# Fitting an antibody to an acidic patch on arsenate reductase

How does an antibody hold on to a surface that is comfortable in water? The site here offered helices rich in glutamate, a glutamine, and a little exposed hydrocarbon. Burying a carboxylate or an amide costs it its water, so a binder has to supply replacement partners while still fitting closely.

The target was arsenate reductase (glutaredoxin) from Bacteriovoracales, possibly a single domain of it, and the binder was an antibody Fv. All the structures and binding effects that follow were computed, and none was measured.

Target sequence: MKKAILIHNPRCSKSRGAKEILEEQGIEFDTIDYLKDGLKEKLLSHLPSLLGLTYKEMVREKEDVYKELGLSNKNPSDKEWIQILMKHPILIERPIFIYGERAVVARPSELVTSIL

Starting Fv: VH: QVQLTESGPGLVAPSQSLSITCTVSGFSLTDAWIHWVRQPPGKGLEWLVVISKSGVEYYNSALKSRLSISKDNSKSQVFLKMNSLQTDDTAMYYCARGLKDPYWGQGTTLTVSS VL: DIELTQSPATLSVTPGDSVSLSCRASQSIGTVLHWYQQKSHESPRLLIKYASTLLSGIPSRFSGSGSGTDFTLSINSVETEDFGMYFCQQSVGFPYTFGGGTKLEIK

Backbone model:
Amino acid sequence: MKKAILIHNPRCSKSRGAKEILEEQGIEFDTIDYLKDGLKEKLLSHLPSLLGLTYKEMVREKEDVYKELGLSNKNPSDKEWIQILMKHPILIERPIFIYGERAVVARPSELVTSIL
Amino acid sequence: QVQLTESGPGLVAPSQSLSITCTVSGFSLTDAWIHWVRQPPGKGLEWLVVISKSGVEYYNSALKSRLSISKDNSKSQVFLKMNSLQTDDTAMYYCARGLKDPYWGQGTTLTVSS
Amino acid sequence: DIELTQSPATLSVTPGDSVSLSCRASQSIGTVLHWYQQKSHESPRLLIKYASTLLSGIPSRFSGSGSGTDFTLSINSVETEDFGMYFCQQSVGFPYTFGGGTKLEIK
């Protein structure tokens, strides 16, 4: 049985769209409200490899906290990125759908089906 | 028992508009996605549009400029509108519930002819 | 848009024959391909979802296989009730698309 997880922000239209598409496809999945509940360190450590992205590529550069931390002028290590994202989960681009050993940032929402 | 029933005008002239209604029973439109699919006589199936349980619409891009979908959850009705009809819009038009628990209506025939 | 190409266009067989129907996608769609049957004057009926999952109530003589771009619907020992049209459909992205169909007819 493949593990299926939607990293979800209910206030984001792309995230709501992704959830509805997965439900329409009949896919069983767990939902993480990452802004409310946070993301665990272990999941954050695997996200870049699941996505095929660097940490910098999976974050929202236009957020105020990105600018406040000066991240455009820094090159944080992987461990530093994990700590930054655990403290400031708003930085994480959403939604993220994880299916087995693959993940996608579903922008647009229908990209959740690309890894089924 | 789940049922979807299409109703429409049957015959329309070119350049006019189509309006067809899908009336559903046995489930709530707040729990299901409703698709429109058409089939010209003797030909294959063409997907047109879907409206999600929350009302989000996804269109066939080739037809998007001529199509609209809407629904009234309280009346258990989904509406398809198509403008600028041509003779090649002649087809059987189906409404269908999504893949999770699929059901299809019987279809309604539209003929576009002078 | 993702094009689905079905072959053959027509397949003429005698009841009891075993047959395979082909569907080829213009790009990889993983396993997100579904098979429908449509008998004369009827609405389509979903037989198989996600390439190989048989829906409840569909006879076990139907099976599906494939992934990526090449998919097959197999019917082991065709029965007279099986004659009609067969369509593949992908739901990997919008627009959803159908193949052109394969007509299964009595020889």
């Amino acid at each position: 049985m493949k593990k299926a997880i939607l990293i979800h922000n209910p206030r984001c239209s792309k995230s709501r769209g992704a959830k509805e598409i997965l439900e329409e496809q009949g896919i069983e999945f767990d939902t993480i409200d990452y802004l409310k509940d946070g993301l665990k360190e272990k999941l954050l450590s695997h996200l870049p490899s699941l996505l095929g992205l660097t940490y910098k590529e999976m974050v929202r550069e236009k957020e105020d906290v990105y600018k406040e931390l000066g991240l455009s002028n820094k090159n944080p290590s992987d461990k530093e990125w994990i700590q930054i994202l655990m403290k400031h989960p708003i930085l994480i681009e959403r939604p993220i759908f994880i299916y087995g050993e693959r993940a996608v940032v579903a922008r647009p929402s229908e990209l959740v089906t690309s890894i089924l | 028992q789940v049922q979807l029933t299409e109703s429409g005008p049957g015959l329309v002239a070119p350049s006019q508009s189509l309006s067809i209604t899908c009336t559903v029973s046995g489930f709530s439109l707040t729990d299901a996605w409703i698709h429109w699919v058409r089939q010209p006589p003797g030909k294959g199936l063409e997907w047109l549009v879907v409206i999600s349980k929350s009302g989000v619409e996804y269109y066939n891009s080739a037809l998007k400029s001529r199509l609209s979908i809407s629904k009234d959850n309280s009346k258990s009705q989904v509406f398809l509108k198509m403008n600028s009809l041509q003779t090649d819009d002649t087809a059987m038009y189906y409404c269908a519930r999504g893949l999770k628990d699929p059901y299809w209506g019987q279809g309604t025939t539209l003929t576009v002819s002078s | 848009d993702i094009e689905l190409t079905q072959s053959p266009a027509t397949l003429s067989v005698t009841p009891g024959d075993s047959v395979s129907l082909s569907c080829r996608a213009s790009q990889s769609i993983g396993t997100v391909l579904h098979w429908y049957q449509q008998k004369s004057h009827e609405s389509p009926r979903l037989l198989i979802k996600y390439a190989s999952t048989l829906l409840s109530g569909i006879p076990s003589r139907f099976s599906g296989s494939g992934s990526g771009t090449d998919f097959t619907l197999s019917i082991n020992s065709v029965e007279t009730e099986d004659f009609g049209m067969y369509f593949c459909q992908q739901s990997v992205g919008f627009p959803y698309t159908f193949g052109g169909g394969t007509k299964l007819e009595i020889k």

Numbering runs sequentially along each chain, without an antibody scheme. Binder residues carry VH or VL, and residues with no chain label belong to the target. Each mutant was made from, and compared with, the best design so far, which we will call the template.

In the starting model, VH Trp33 lay against Glu20, Ile21 and Glu24. VH Ser52 and VH Ser54 hydrogen-bonded to Glu20, VH His35 did so to Glu24, and VH Lys53 formed a salt bridge with Glu23. VL Tyr50, VL Ser91 and VL Tyr96 converged on Gln25, while VL Val32 rested on Leu116.

## 1. VL Thr31Arg/Tyr96His

With VL Thr31Arg/Tyr96His, computed binding stayed about level, and the template was kept. In CDR-L1, the threonine had only grazed Leu116, and arginine found no lasting partner. In CDR-L3, the shorter histidine lost the tyrosine's hydrogen bond to Gln25. That bond may therefore have been dispensable, although the two replacements could have offset each other.

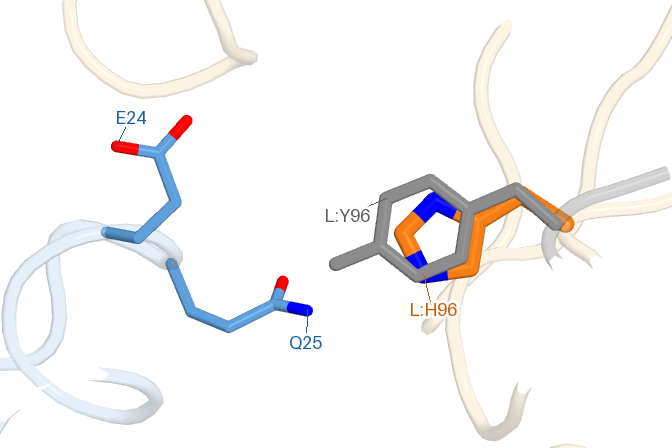
VL Tyr96His beside Glu24 and Gln25, with the old side chain gray, the new one orange and target residues blue, as in all the close-ups. Throughout, dashed lines are the polar contacts of just the one model drawn; only those that persist from model to model count as bonds in the text.

## 2. VH Ser52Asn/Ser54Asn and VL Val92Leu

VH Ser52Asn/Ser54Asn with VL Val92Leu gave a large predicted loss and was dropped. Both CDR-H2 serines had hydrogen-bonded to Glu20, and the backbone of VL Val92 to Thr113. The mutant could not be placed reliably on the target, so its contacts are unknown. Asparagines may have crowded a space suited to small hydroxyls, but no single replacement can be blamed.

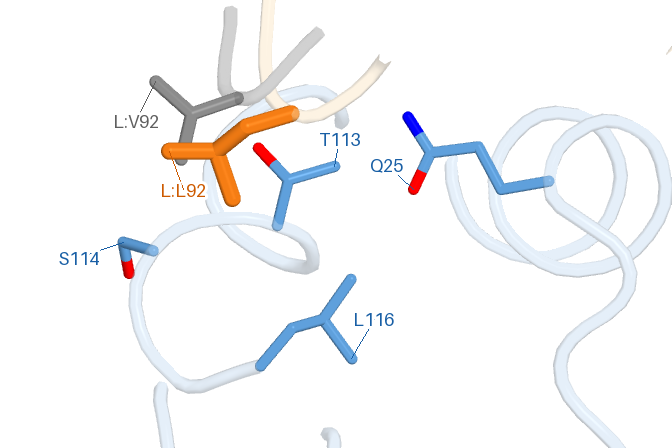
VL Val92Leu with Gln25, Thr113, Ser114 and Leu116.

## 3. VH Trp33Phe/Gly98Leu

Computed binding went up with VH Trp33Phe/Gly98Leu, which became the template. In CDR-H1, phenylalanine covered Glu20, Ile21 and Glu24 as tryptophan had. In CDR-H3, leucine only brushed Glu24, like the glycine before it. Meanwhile VH Lys53 stopped packing against Glu20, and VL Tyr50 against Gln25. These contacts do not explain the gain. Leucine might have stiffened its loop, but it was never tested alone.

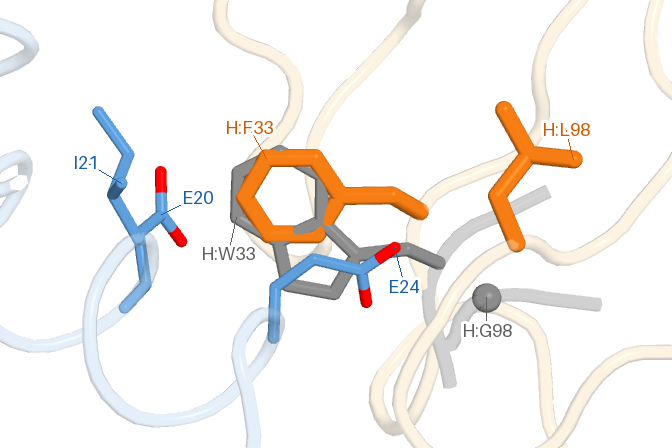
VH Trp33Phe/Gly98Leu near Glu20, Ile21 and Glu24.

## 4. VH Ser54Leu and VL Phe94Ile

The pair VH Ser54Leu and VL Phe94Ile was predicted to weaken binding, so the template stood. Leucine kept the backbone hydrogen bond to Glu20 and leaned on Arg16 and Glu20, but had no hydroxyl to offer the carboxylate. In CDR-L3, isoleucine lost the phenylalanine's contact with Glu110. VH Lys53 picked up packing and a backbone hydrogen bond with Glu20, apparently too little to compensate.

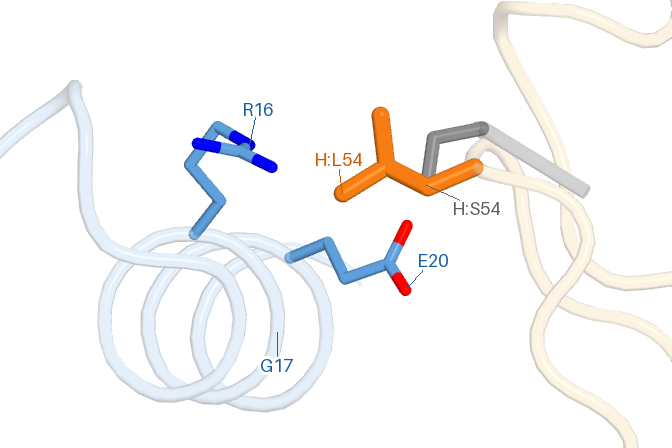
VH Ser54Leu beside Arg16, Gly17 and Glu20.

## 5. VL Thr31Trp/Val32Asn

VL Thr31Trp/Val32Asn was expected to reduce affinity and was set aside. Valine had given Leu116 a nonpolar partner, whereas the polar asparagine hardly reached it. The neighboring tryptophan made no stable contact, and the hydrogen bond from VH His35 to Glu24 also disappeared. A plausible reading is that CDR-L1 gave up a useful hydrophobic contact and got nothing back.

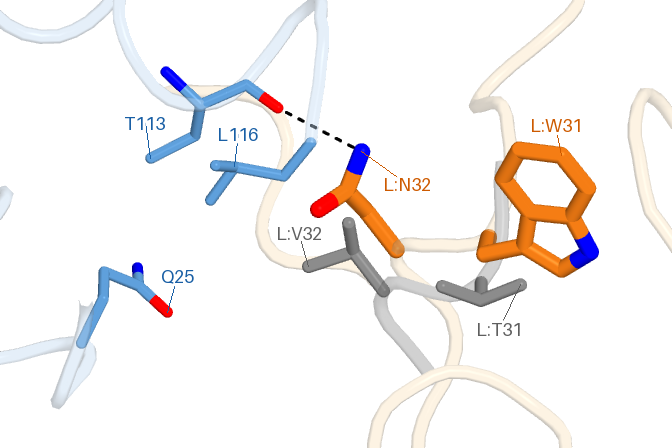
VL Thr31Trp/Val32Asn with Gln25, Thr113 and Leu116.

## 6. VL Gly93Thr/Tyr96Thr

Computed binding went down for VL Gly93Thr/Tyr96Thr, leaving the template unchanged. VL Thr93 skimmed Thr113 just as glycine had, and VL Thr96 lost the hydrogen bond to Gln25. Histidine had lost that same bond without an evident penalty, so the cost here may have come from removing the ring, or from putting a branched residue in place of glycine.

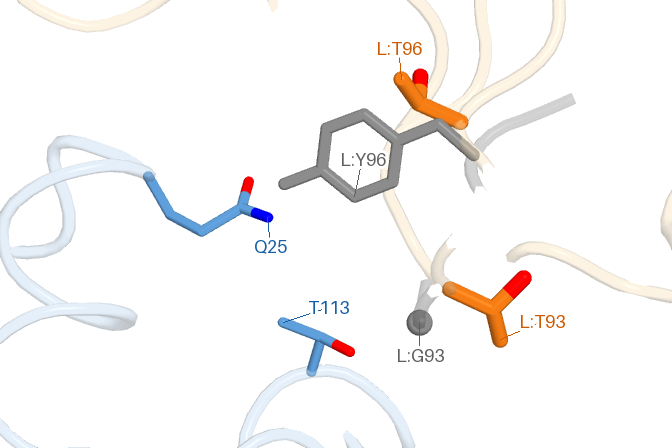
VL Gly93Thr/Tyr96Thr near Gln25 and Thr113.

## 7. VL Gly93Ser/Phe94Tyr

VL Gly93Ser/Phe94Tyr brought a predicted gain, and both replacements were carried forward. Serine remained at the fringe of Thr113, and tyrosine lay against Glu110 as phenylalanine had. A ring with a polar tip may suit an exposed glutamate, but no new hydrogen bond appeared, and the contacts leave the improvement unexplained.

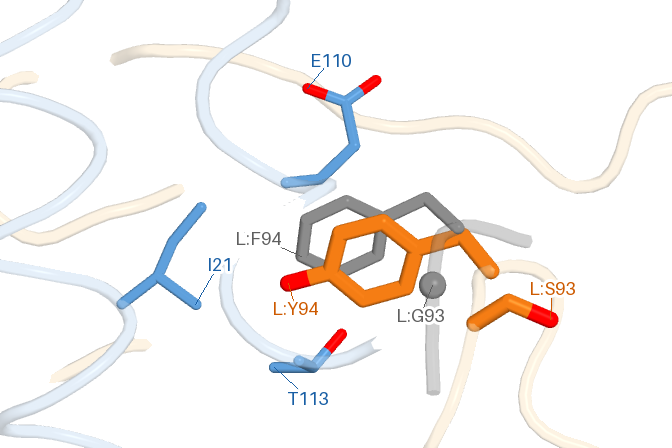
VL Gly93Ser/Phe94Tyr with Ile21, Glu110 and Thr113.

## 8. VH Phe33Trp/Lys53Gln and VL Val92Phe

Combining VH Phe33Trp/Lys53Gln with VL Val92Phe was predicted to strengthen binding, and this mutant took over as the template. The restored tryptophan kept the packing on Glu20, Ile21 and Glu24 and added a hydrogen bond to the Glu20 backbone, which phenylalanine's ring cannot donate. Glutamine exchanged the Glu23 salt bridge for a hydrogen bond and packed against Glu20. VL Phe92 retained the backbone bond to Thr113 and extended onto Ser114.

The neighbors adjusted too. VH Tyr58 gained a hydrogen bond to Glu110, VL Tyr50 packed on Gln25 again, and VH Lys100 shifted its packing from Gly26 to Glu24, while VH Ser54 lost its backbone bond to Glu20. The gain may reflect a closer fit overall, and it belongs to the replacements as a group.

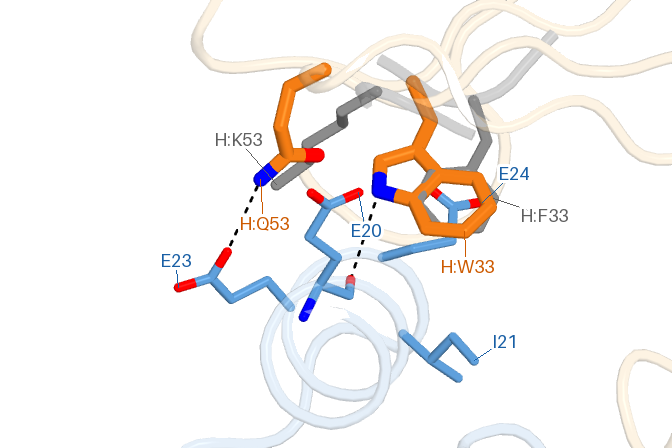
VH Phe33Trp/Lys53Gln against Glu20, Ile21, Glu23 and Glu24.

## 9. VL Tyr50Arg/Phe92Pro

Computed binding fell sharply with VL Tyr50Arg/Phe92Pro, and the template stayed. The CDR-L2 tyrosine had hydrogen-bonded to both the side chain and backbone of Gln25 while packing on Gln25 and Ile27. Arginine kept Ile27 but otherwise engaged Gly26, abandoning the glutamine. Proline preserved the bond to Thr113 and lost Ser114. Across the interface, VH Trp33 lost its bond to Glu20, and VH Lys100 lost its Glu23 packing and its backbone bond with Glu24, suggesting that the whole fit had shifted.

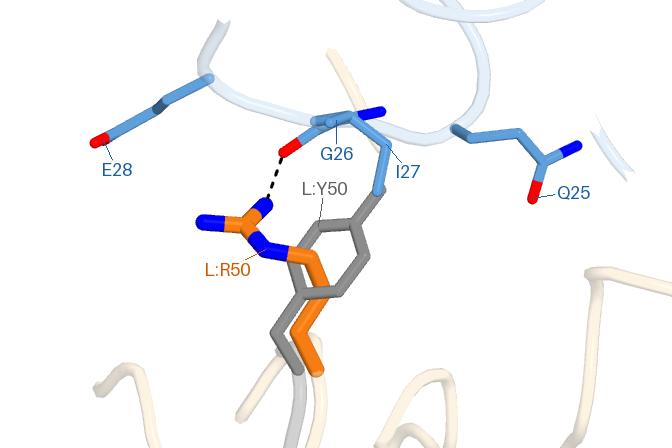
VL Tyr50Arg with Gln25, Gly26, Ile27 and Glu28, the old binder laid onto the new pose.

## 10. VL Thr31Trp/Phe92Tyr

VL Thr31Trp/Phe92Tyr was expected to reduce affinity greatly and was discarded. This time tryptophan did pack on Leu116, and tyrosine kept the phenylalanine's contacts with Thr113 and Ser114. However, VH Tyr58 lost its hydrogen bond to Glu110, and VH Lys100 left Glu23. Added bulk on VL may have disturbed VH, though the contacts hardly account for so large a loss.

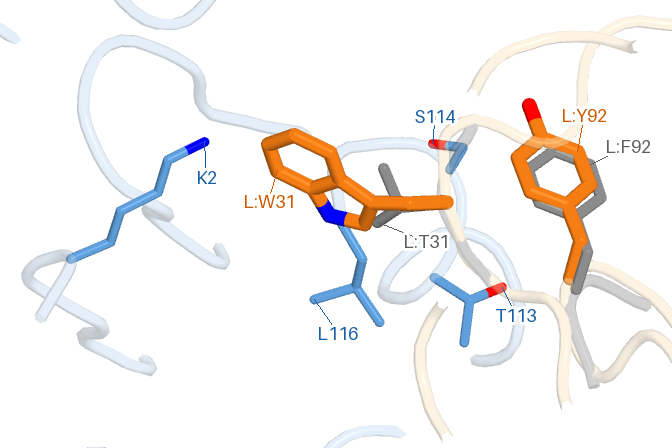
VL Thr31Trp/Phe92Tyr near Lys2, Thr113, Ser114 and Leu116.

## 11. VL Ser91Asn/Tyr96Phe

For VL Ser91Asn/Tyr96Phe the predicted loss was large, and neither replacement was kept. Serine had bonded to Gln25 through both backbone and side chain, whereas asparagine only grazed Gln25 and Thr113. Phenylalanine, lacking the hydroxyl, let go of Gln25 too. VH Trp33 and VH Tyr58 lost their hydrogen bonds, and VH Lys100 its Glu23 packing. Given the earlier tolerance of VL His96, the serine is the likelier cause, although it was not isolated.

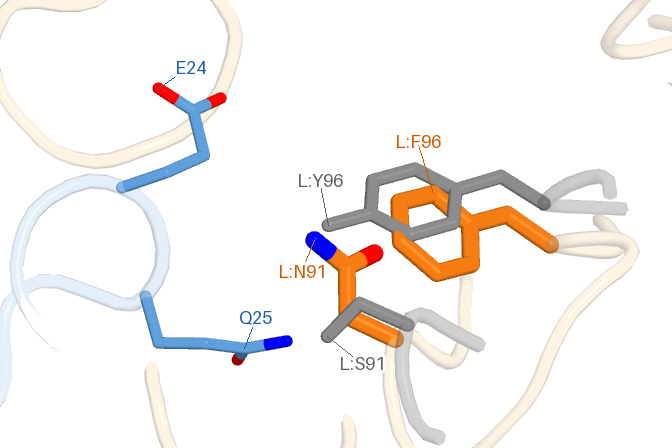
VL Ser91Asn/Tyr96Phe beside Glu24 and Gln25.

## 12. VH Trp33Tyr and VL Tyr50Thr

VH Trp33Tyr together with VL Tyr50Thr was predicted to weaken binding severely, so the template remained. VH Tyr33 touched only Glu24, giving up Glu20 and Ile21, and the short VL Thr50 held neither Gln25 nor Ile27. VH Lys100 also left Glu23, and VL Tyr94 left Glu110. Since phenylalanine had served at VH position 33, a smaller ring alone seems an insufficient explanation; the added hydroxyl or the missing VL ring may have mattered more.

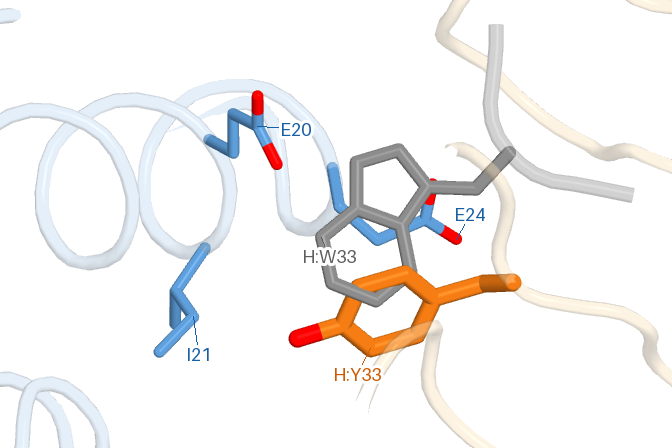
VH Trp33Tyr against Glu20, Ile21 and Glu24.

## 13. VH Ser54Thr/Lys100Asp

Computed binding dropped steeply for VH Ser54Thr/Lys100Asp, which was not retained. The serine had bonded to Glu20, and the CDR-H3 lysine had lain along Glu23 and Glu24, pairing backbone to backbone with the latter. No trustworthy arrangement emerged for the mutant. Repulsion between aspartate and those glutamates is a reasonable inference, but threonine's extra methyl group may also have contributed.

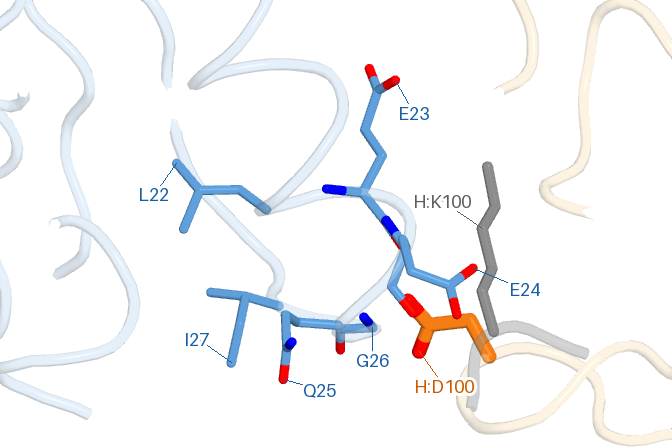
VH Lys100Asp beside the target stretch from Leu22 to Ile27, the mutant laid onto the earlier design's pose.

## 14. VH Gln53Arg/Tyr58Lys

The outcome of VH Gln53Arg/Tyr58Lys was a large predicted loss, and the template held. Arginine formed a salt bridge with Glu23, lysine formed one with Glu110, and VL Thr31 gained a hydrogen bond to the Leu116 backbone. Yet the glutamine's packing on Glu20 and the tyrosine's on Glu110 vanished, along with the VH Trp33 hydrogen bond and the VH Lys100 contact with Glu23. Exposed salt bridges compete with water, and these probably could not repay the lost fit.

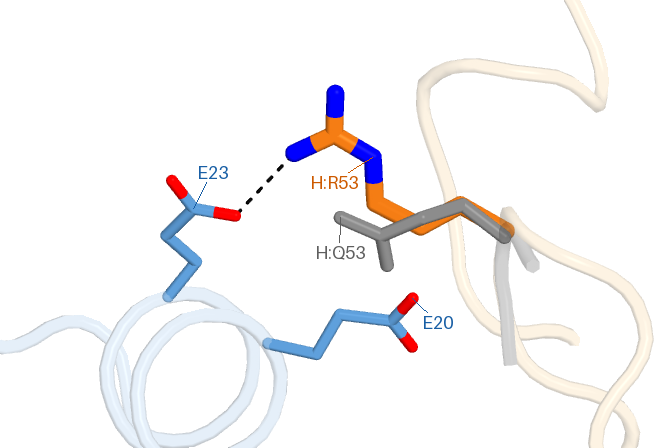
VH Gln53Arg near Glu20 and Glu23.

## 15. VH Val56Thr and VL Ser93Gly

VH Val56Thr with VL Ser93Gly was expected to enhance affinity and became the template. In CDR-H2, valine had made no lasting contact, while the similarly shaped but polar threonine just reached Glu20. Nearby, VH Ser54 regained its backbone hydrogen bond to that glutamate. Neither serine nor glycine at VL position 93 held the target. A better setting for Glu20 may explain the gain, though freedom restored to CDR-L3 could have helped.

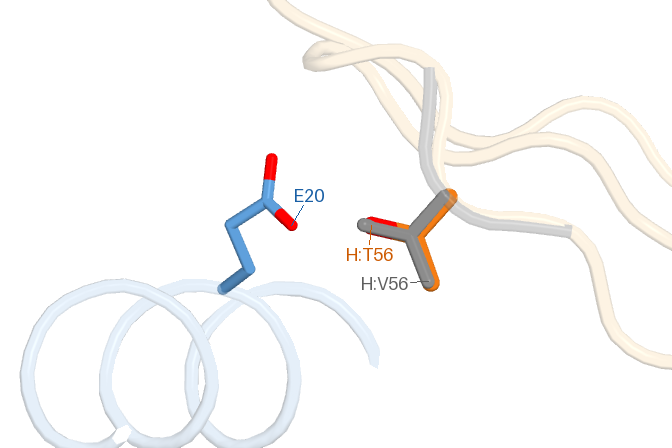
VH Val56Thr beside Glu20.

## The resulting design

That last template was the best design overall, with a confidently modelled interface and predicted binding far above the start. It retained VH Lys53Gln/Val56Thr/Gly98Leu and VL Val92Phe/Phe94Tyr.

Final Fv: VH: QVQLTESGPGLVAPSQSLSITCTVSGFSLTDAWIHWVRQPPGKGLEWLVVISQSGTEYYNSALKSRLSISKDNSKSQVFLKMNSLQTDDTAMYYCARLLKDPYWGQGTTLTVSS VL: DIELTQSPATLSVTPGDSVSLSCRASQSIGTVLHWYQQKSHESPRLLIKYASTLLSGIPSRFSGSGSGTDFTLSINSVETEDFGMYFCQQSFGYPYTFGGGTKLEIK

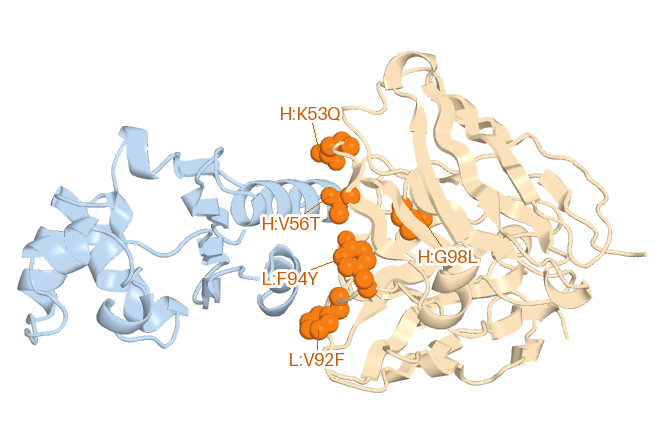
The whole final complex, with the target pale blue, the binder pale orange and side chains that differ from the start as orange spheres.

## What this target wants

The predictions favor hydrogen bonds backed by close packing, with the caution that every mutant combined replacements. Along the acidic helix, they favor an aromatic at VH 33, tryptophan in the best design, over Glu20, Ile21 and Glu24. Small hydroxyls at VH 52 and 54 serve Glu20, glutamine at VH 53 meets Glu23, histidine at VH 35 meets Glu24, and lysine at VH 100 lies along Glu23 and Glu24.

Gln25 appears best held by VL Tyr50 and VL Ser91, with VH Leu99 packed alongside and a more negotiable VL Tyr96. Beyond it, the models prefer tyrosines at VH 58 and VL 94 against Glu110, phenylalanine at VL 92 over Thr113 and Ser114, and nonpolar VL Val32 against Leu116.

They argue against enlarging the interface serines, placing tryptophan at VL 31, stripping Gln25 of its partners, or bringing a carboxylate up to the glutamates. Acidic as this site is, they also discourage trading well-packed neutral side chains for positive charges merely to make salt bridges.